The target was a RAD1 homolog from a spiny-rayed fish (Euacanthomorphacea), possibly just one domain of the protein. The site was a face of beta strands and its bordering loops, and the binder was a 115-residue nanobody.

Target sequence: MPLSTQSQADDEQYVLVASLDNARNLSNILKAITFKDHAIFSATPNGLKVTVEDSKCLQANAFIQAEIFQEFTIRDDLVGFQVNLTVLLDCLNIFGGSTVPGVSTALRMCYKGYGYPLTLFLEEGGVVTVVNIWKFWKCSL

Starting nanobody: EVQLVESGGGLVQAGESLRLSCAASGSLDDIFEMGWYRQPPGKQREGVAAIYSGDLPQYAESVKGRFAISKANAKNTVYLQMNSLRPEDTAVYYCKVEWDDDEYWGQGTQVTVSS

Folding the sequences together gives this model.
């Protein structure tokens, strides 16, 4: 529907969109590096890097190549945001993990840029849940 | 207790530049985030620019290409270079620094851009 716009990209919505048919692919990777709650996500056209750091001497990086995602669209050369990994992992597991063969939680992760929350669209069995995650600074004044 | 002191605000014409400074009373070596927020008249405080741990600068879409954030660790100071200023950039600008789970804010500096 680009009749009134120059681009088919929606510049006013999201600077990053990443989707997975199975959210466990992301949660399993994140579990391997969750020795601290605070993580920095940095995305480039090549993929998503997740960094967890203990200031004393430990840093872990996980890199997920763009080709792993079913959708990986990034408007800028570099997008960064903070995430509380415990909160994110809880959200990714919101449906509690299904044991029914062929049923999984689908994820569409969207970000509008600095100052906005990380938005998760999670779907399982026809049920859609939308979650907004602000960085861990106090959400109430 | 860390104190943050902003400076460099003022009244300028549209198209001009200002450089904000935020001097911290302590070291900036172990920061998780440092950045600038602003509160336009009658509006809620909004993020402008930040440097995350690992020297990862980020910008609000409204200021990309016009503003540049930087820090000078030797001076415990973070800067915001604001170029091509517009009337909608008029706001009180606040410096913020975050260590671990603690965050600190400055008192704010007024920036007014006349058309």
């Amino acid at each position: 529907m680009p009749l009134s716009t120059q681009s088919q990209a929606d510049d006013e919505q999201y600077v990053l969109v990443a989707s997975l048919d199975n959210a466990r692919n992301l949660s399993n990777i994140l579990k391997a590096i969750t020795f601290k709650d605070h993580a920095i996500f940095s995305a480039t056209p090549n993929g998503l890097k997740v960094t967890v750091e203990d200031s004393k001497c430990l840093q872990a990086n996980a890199f997920i190549q763009a080709e792993i995602f079913q959708e990986f669209t990034i408007r800028d050369d570099l997008v960064g945001f903070q995430v509380n990994l415990t909160v994110l992992l809880d959200c990714l597991n919101i449906f509690g993990g299904s044991t029914v063969p062929g049923v999984s939680t689908a994820l569409r992760m969207c970000y509008k840029g600095y100052g906005y929350p990380l938005t998760l669209f999670l779907e399982e069995g026809g049920v859609v849940t939308v979650v907004n995650i602000w960085k861990f600074w106090k959400c109430s004044l | 207790e860390v104190q943050l002191v902003e400076s460099g605000g003022g009244l300028v014409q549209a198209g001009e530049s200002l450089r904000l400074s935020c001097a911290a009373s302590g070291s900036l070596d172990d920061i998780f985030e440092m950045g600038w927020y602003r509160q336009p008249p009658g509006k809620q405080r909004e993020g402008v620019a930040a440097i995350y741990s690992g020297d990862l600068p980020q910008y609000a879409e409204s200021v990309k290409g016009r503003f540049a954030i930087s820090k000078a660790n030797a001076k415990n100071t973070v800067y915001l270079q604001m170029n091509s200023l517009r009337p909608e950039d008029t706001a009180v600008y606040y410096c913020k620094v975050e260590w671990d789970d603690d965050e600190y804010w400055g008192q704010g500096t007024q920036v007014t851009v006349s058309s």

All structures and outcomes here were predicted rather than measured, so real binding may differ. Numbering runs sequentially along each chain, without an antibody scheme.

In the starting model, the binder's F32 in CDR1 and Y52 in CDR2 lay against the strands around target I40 and Q82. Binder E33 and Y37 made polar contacts with target loop residues Y114 and K135.

The first candidate, Y52F, left predicted affinity about the same, and tyrosine was kept. Phenylalanine covered the same target residues, I40, G80, F81, Q82 and Y114, suggesting that the hydroxyl added little at this stage.

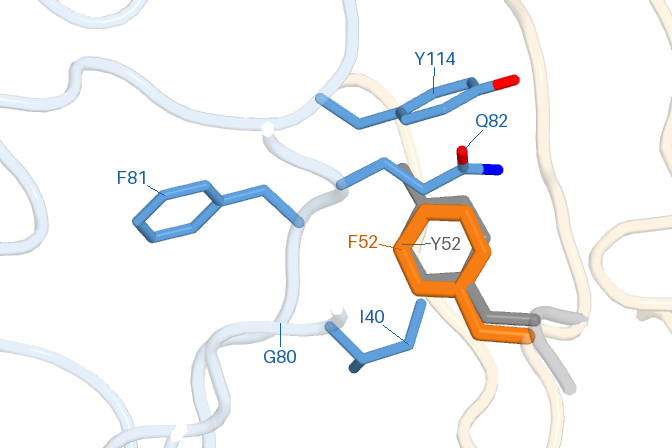
Y52F beside target I40, F81, Q82 and Y114, with the old side chain gray, the new one orange and target residues blue. Throughout, dashed lines are the polar contacts of just the one model drawn; only those that persist from model to model count as bonds in the text.

With S53R and L56E in CDR2, the modelled interaction got weaker. Binder S53 had grazed target E53, and L56 had rested on target L78, but the mutant could not be placed reliably. A charge beside that leucine may have been unfavorable, though the bulky arginine could equally have been responsible.

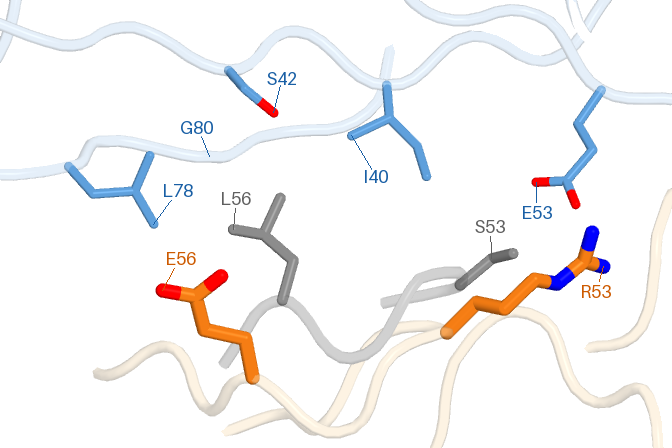
S53R and L56E near target I40, E53 and L78.

G54T in CDR2 and K96Y in CDR3 together increased predicted affinity, giving the best design so far. Threonine reached target I40, where glycine had made no lasting contact. Lysine had put a positive charge near target K135, whereas tyrosine hydrogen-bonded to target Y114 and K135 and lay against K135 and F136. Added packing and relief of repulsion could both have helped.

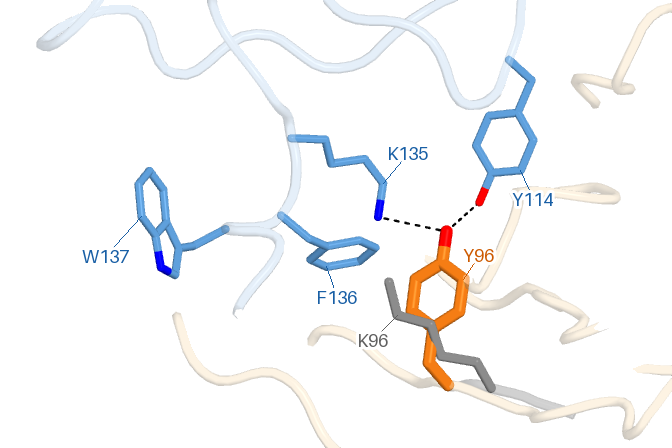
K96Y among target Y114, K135, F136 and W137.

Adding S53T and T54I made no appreciable difference to the modelled interaction, and neither was kept. Isoleucine met target I40 as threonine had, while binder position 53 lost a hydrogen bond to target E53. The extra bulk found no new partner.

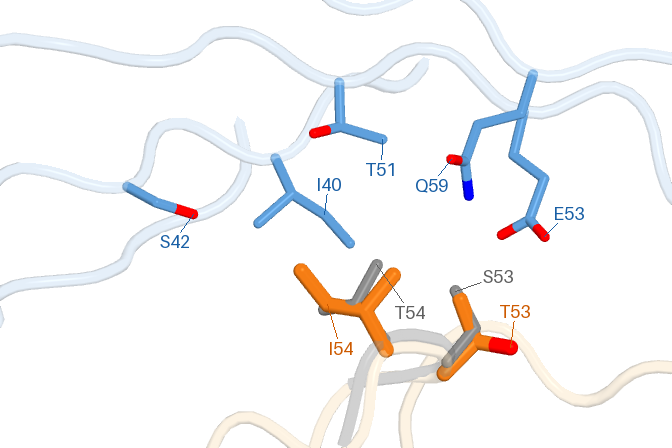
S53T and T54I near target I40, T51 and E53.

Predicted affinity also held steady with F32W, which was not carried forward. Phenylalanine had spanned target H38, I40 and Q82, while the larger indole retained only H38. The contacts did not explain why this loss was tolerated.

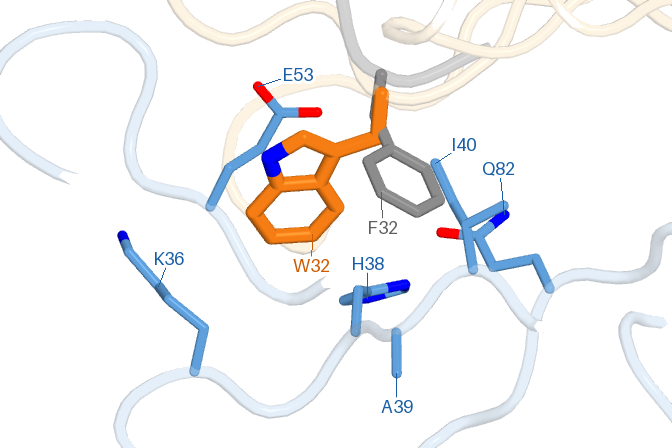
F32W beside target H38, I40 and Q82.

T54N left the modelled interaction essentially unchanged, so threonine stayed. The more polar asparagine only brushed target I40 and S42. New contacts elsewhere, including a salt bridge from binder D29 to target K56, may have offset the looser packing.

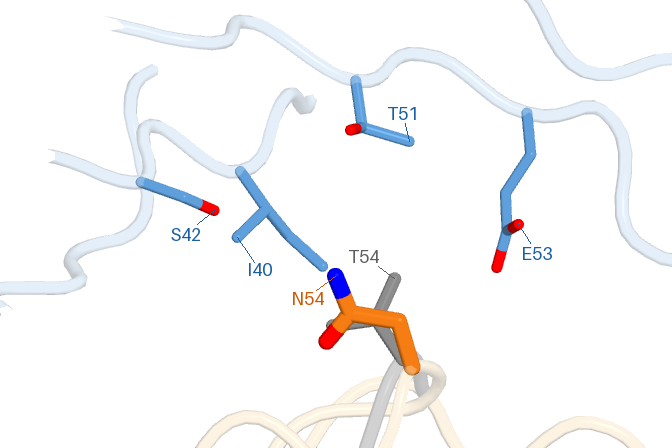
T54N with target I40, S42, T51 and E53.

The CDR2 pair L56V and Y59T strengthened the modelled interaction and joined the best design so far. Valine kept leucine's hydrophobic contact with target L78 but not the one with G80, which binder Y52 took up while losing a hydrogen bond to the target Q82 backbone. Either residue at position 59 only skimmed target Y114. These small exchanges offered no clear reason for the gain.

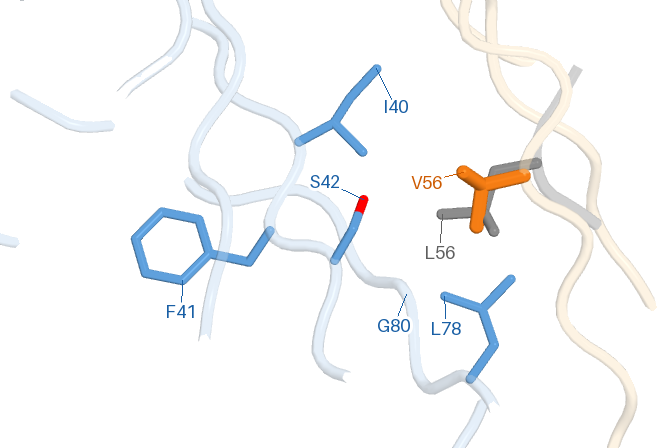
L56V near target S42, L78 and G80.

Predicted affinity decreased with Y52W and T54H. Tryptophan still covered target I40, G80 and F81 but missed Q82, and histidine gave up threonine's packing against target I40 and T51. Binder S53 and Q58 also lost hydrogen bonds, as though the larger side chains had crowded CDR2 out of position.

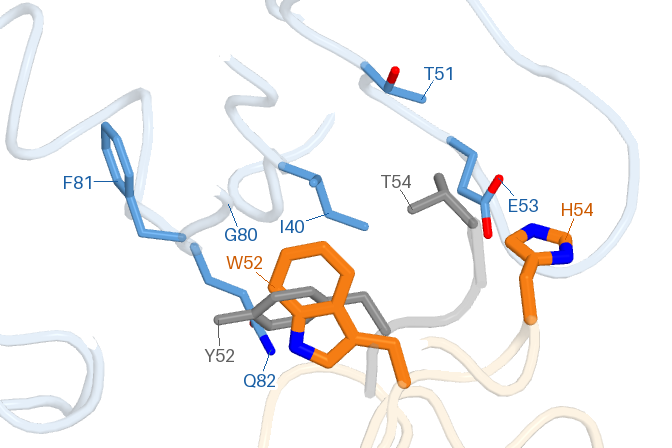
Y52W and T54H against target I40, T51, F81 and Q82.

The candidate carrying Y52S and S53N had a weaker modelled interaction too. Of the tyrosine's target partners, I40, G80, F81 and Q82, serine reached only I40, and asparagine did not preserve the hydrogen bond to target E53. Losing the broad ring was a plausible cause, though the mutations were not separated.

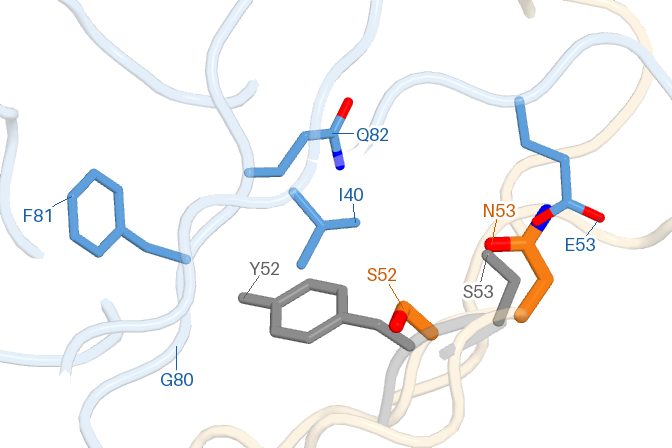
Y52S and S53N beside target I40, E53, F81 and Q82.

The reversion Y96K lowered predicted affinity. Tyrosine's hydrogen bond to target Y114 disappeared, lysine found no stable partner, and binder F32 slipped off target I40 and Q82. This single mutation supported a contribution from Y96 itself, probably because a neutral ring suited the surroundings of target K135 better than another positive charge.

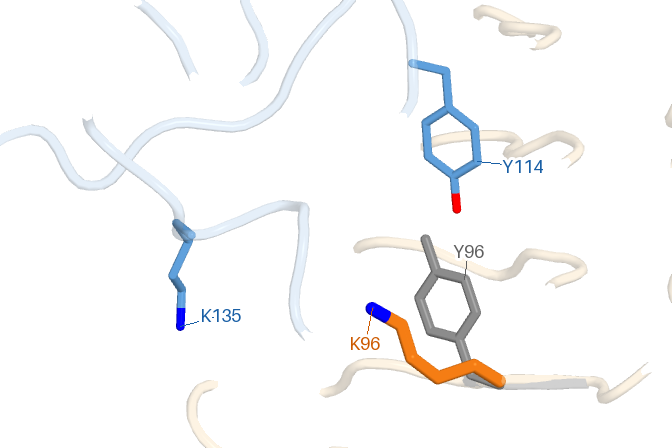
Y96K next to target Y114 and K135.

When Q58L in CDR2 accompanied Y96K, the modelled interaction became much weaker, and no dependable binding arrangement emerged. Glutamine had leaned on target Y114 and hydrogen-bonded to the G80 backbone, a bond that leucine's side chain cannot make. Since the drop exceeded that of Y96K alone, a polar group at position 58 seemed to matter.

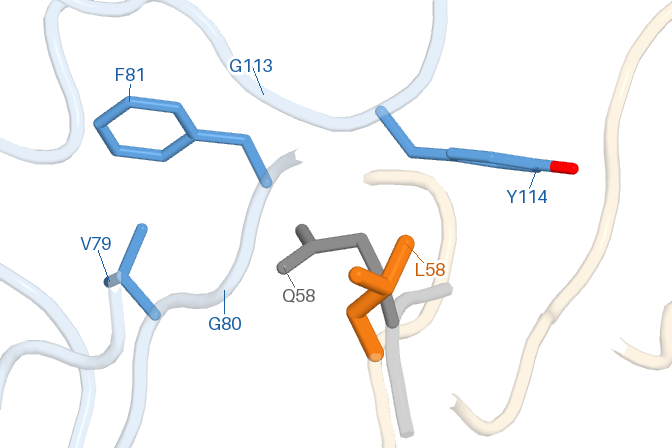
Q58L among target G80, F81 and Y114.

Combining F32Y with T54G decreased predicted affinity. Tyrosine kept target H38 but lost I40 and Q82, while glycine had no side chain to lay against target I40 and T51. F32W had shed the same contacts without penalty in an earlier background, which pointed tentatively to the missing threonine.

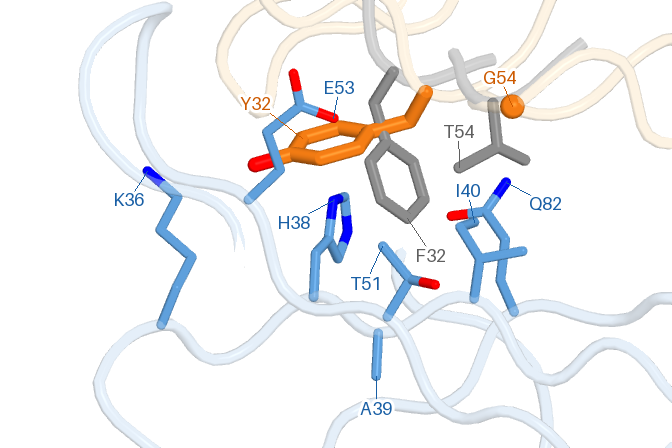
F32Y and T54G near target H38, I40, T51 and Q82.

Y52R weakened the modelled interaction. Arginine made only glancing contact with the strand surface that tyrosine had covered, and neighboring binder S53 and T54 lost their hold on target E53, I40 and T51. A flexible, charged chain was apparently a poor substitute for a flat ring there.

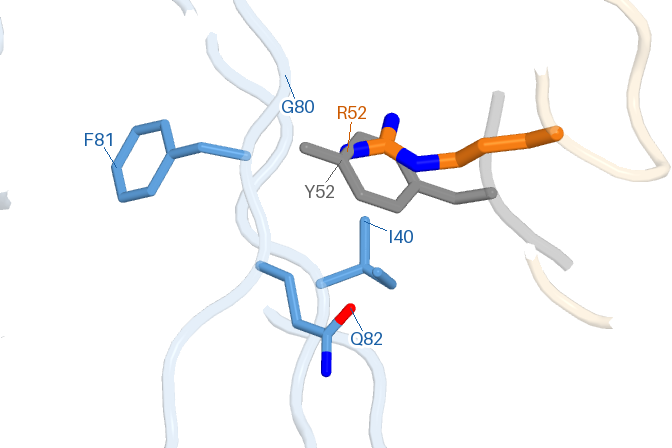
Y52R over target I40, G80, F81 and Q82.

For T59L with the CDR3 mutation E98L, predicted affinity fell. Position 59 remained at the fringe of target Y114. At 98, leucine exchanged glutamate's hydrogen bonds to target H38 and Q82 for contact with F136, making the loss of those bonds the likelier explanation.

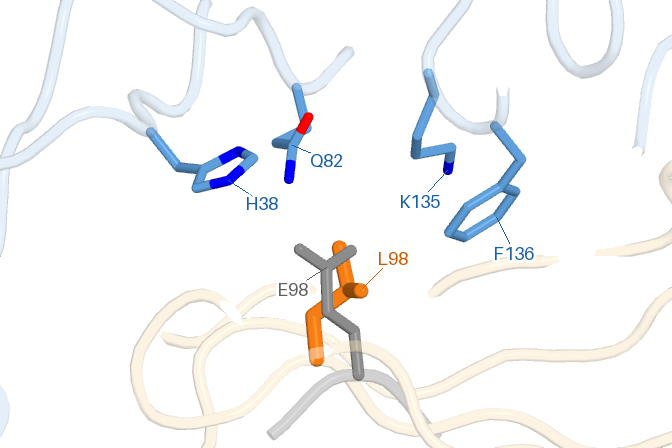
E98L with target H38, Q82, K135 and F136.

Q58D brought a large increase in predicted affinity and gave the best design so far. In place of glutamine's bond to the target G80 backbone, aspartate hydrogen-bonded to target Y111 and the Y114 backbone, nestling among G80, F81 and both tyrosines. Binder T59 gained a backbone-to-backbone bond with target Y114, and Y52 recovered its bond to the target Q82 backbone. The shorter side chain, with two accepting oxygens, probably let CDR2 settle more closely.

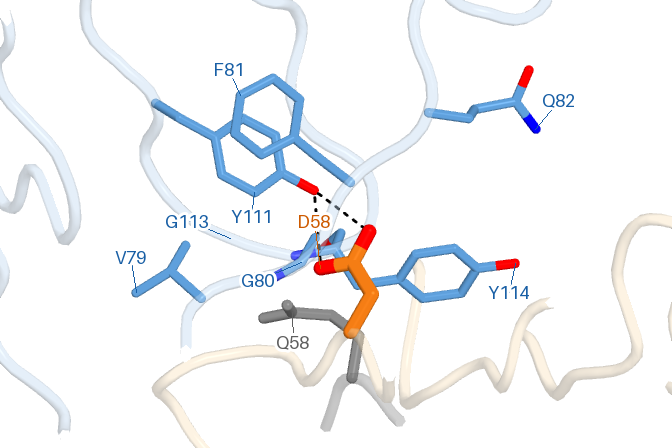
Q58D among target G80, F81, Y111 and Y114.

On that background, A50V in CDR2 and E98V made the modelled interaction weaker. Position 50 touched target Y114 either way, but V98 lay against target W137 instead of bonding to H38 and Q82. Binder E33 and Y37 lost hydrogen bonds as well. This again suggested that hydrophobic contact could not replace the glutamate, although position 98 was never mutated alone.

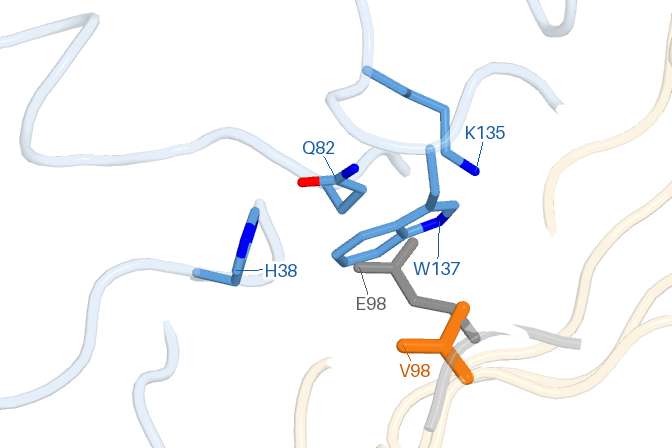
E98V near target H38, Q82, K135 and W137.

The best design overall carried G54T, L56V, Q58D, Y59T and K96Y, with a confidently modelled interface and much higher predicted affinity than the start.

Final nanobody: EVQLVESGGGLVQAGESLRLSCAASGSLDDIFEMGWYRQPPGKQREGVAAIYSTDVPDTAESVKGRFAISKANAKNTVYLQMNSLRPEDTAVYYCYVEWDDDEYWGQGTQVTVSS

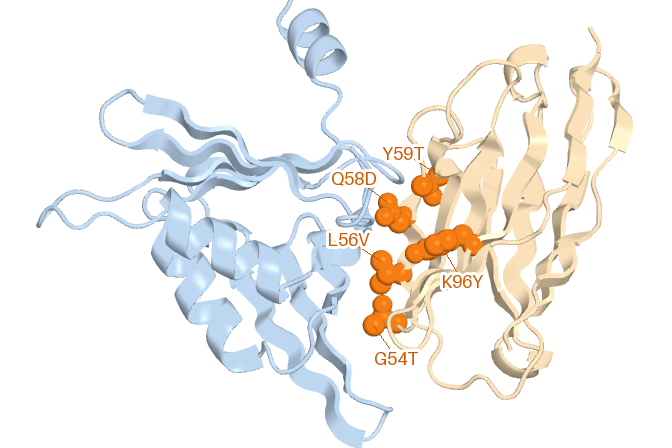
The final complex, with the target pale blue, the binder pale orange and the mutated side chains as orange spheres.

The predictions favored a binder with CDR2 fitted closely to the strands. The clearest preferences were aspartate at 58, bonding to target Y111 and Y114; a six-membered aromatic ring at 52, over target I40, F81 and Q82; and, in CDR3, tyrosine at 96, beside target K135 and F136. Paired mutations gave more tentative support to serine at 53, a modest side chain at 54, a small hydrophobic one at 56, and glutamate at 98 facing target H38 and Q82. The models disfavored arginine at 52 and lysine at 96 and, in combinations, serine or tryptophan at 52, glycine or histidine at 54, new charges at 53 and 56, and hydrophobic replacements for the hydrogen-bonding side chains at 58 and 98.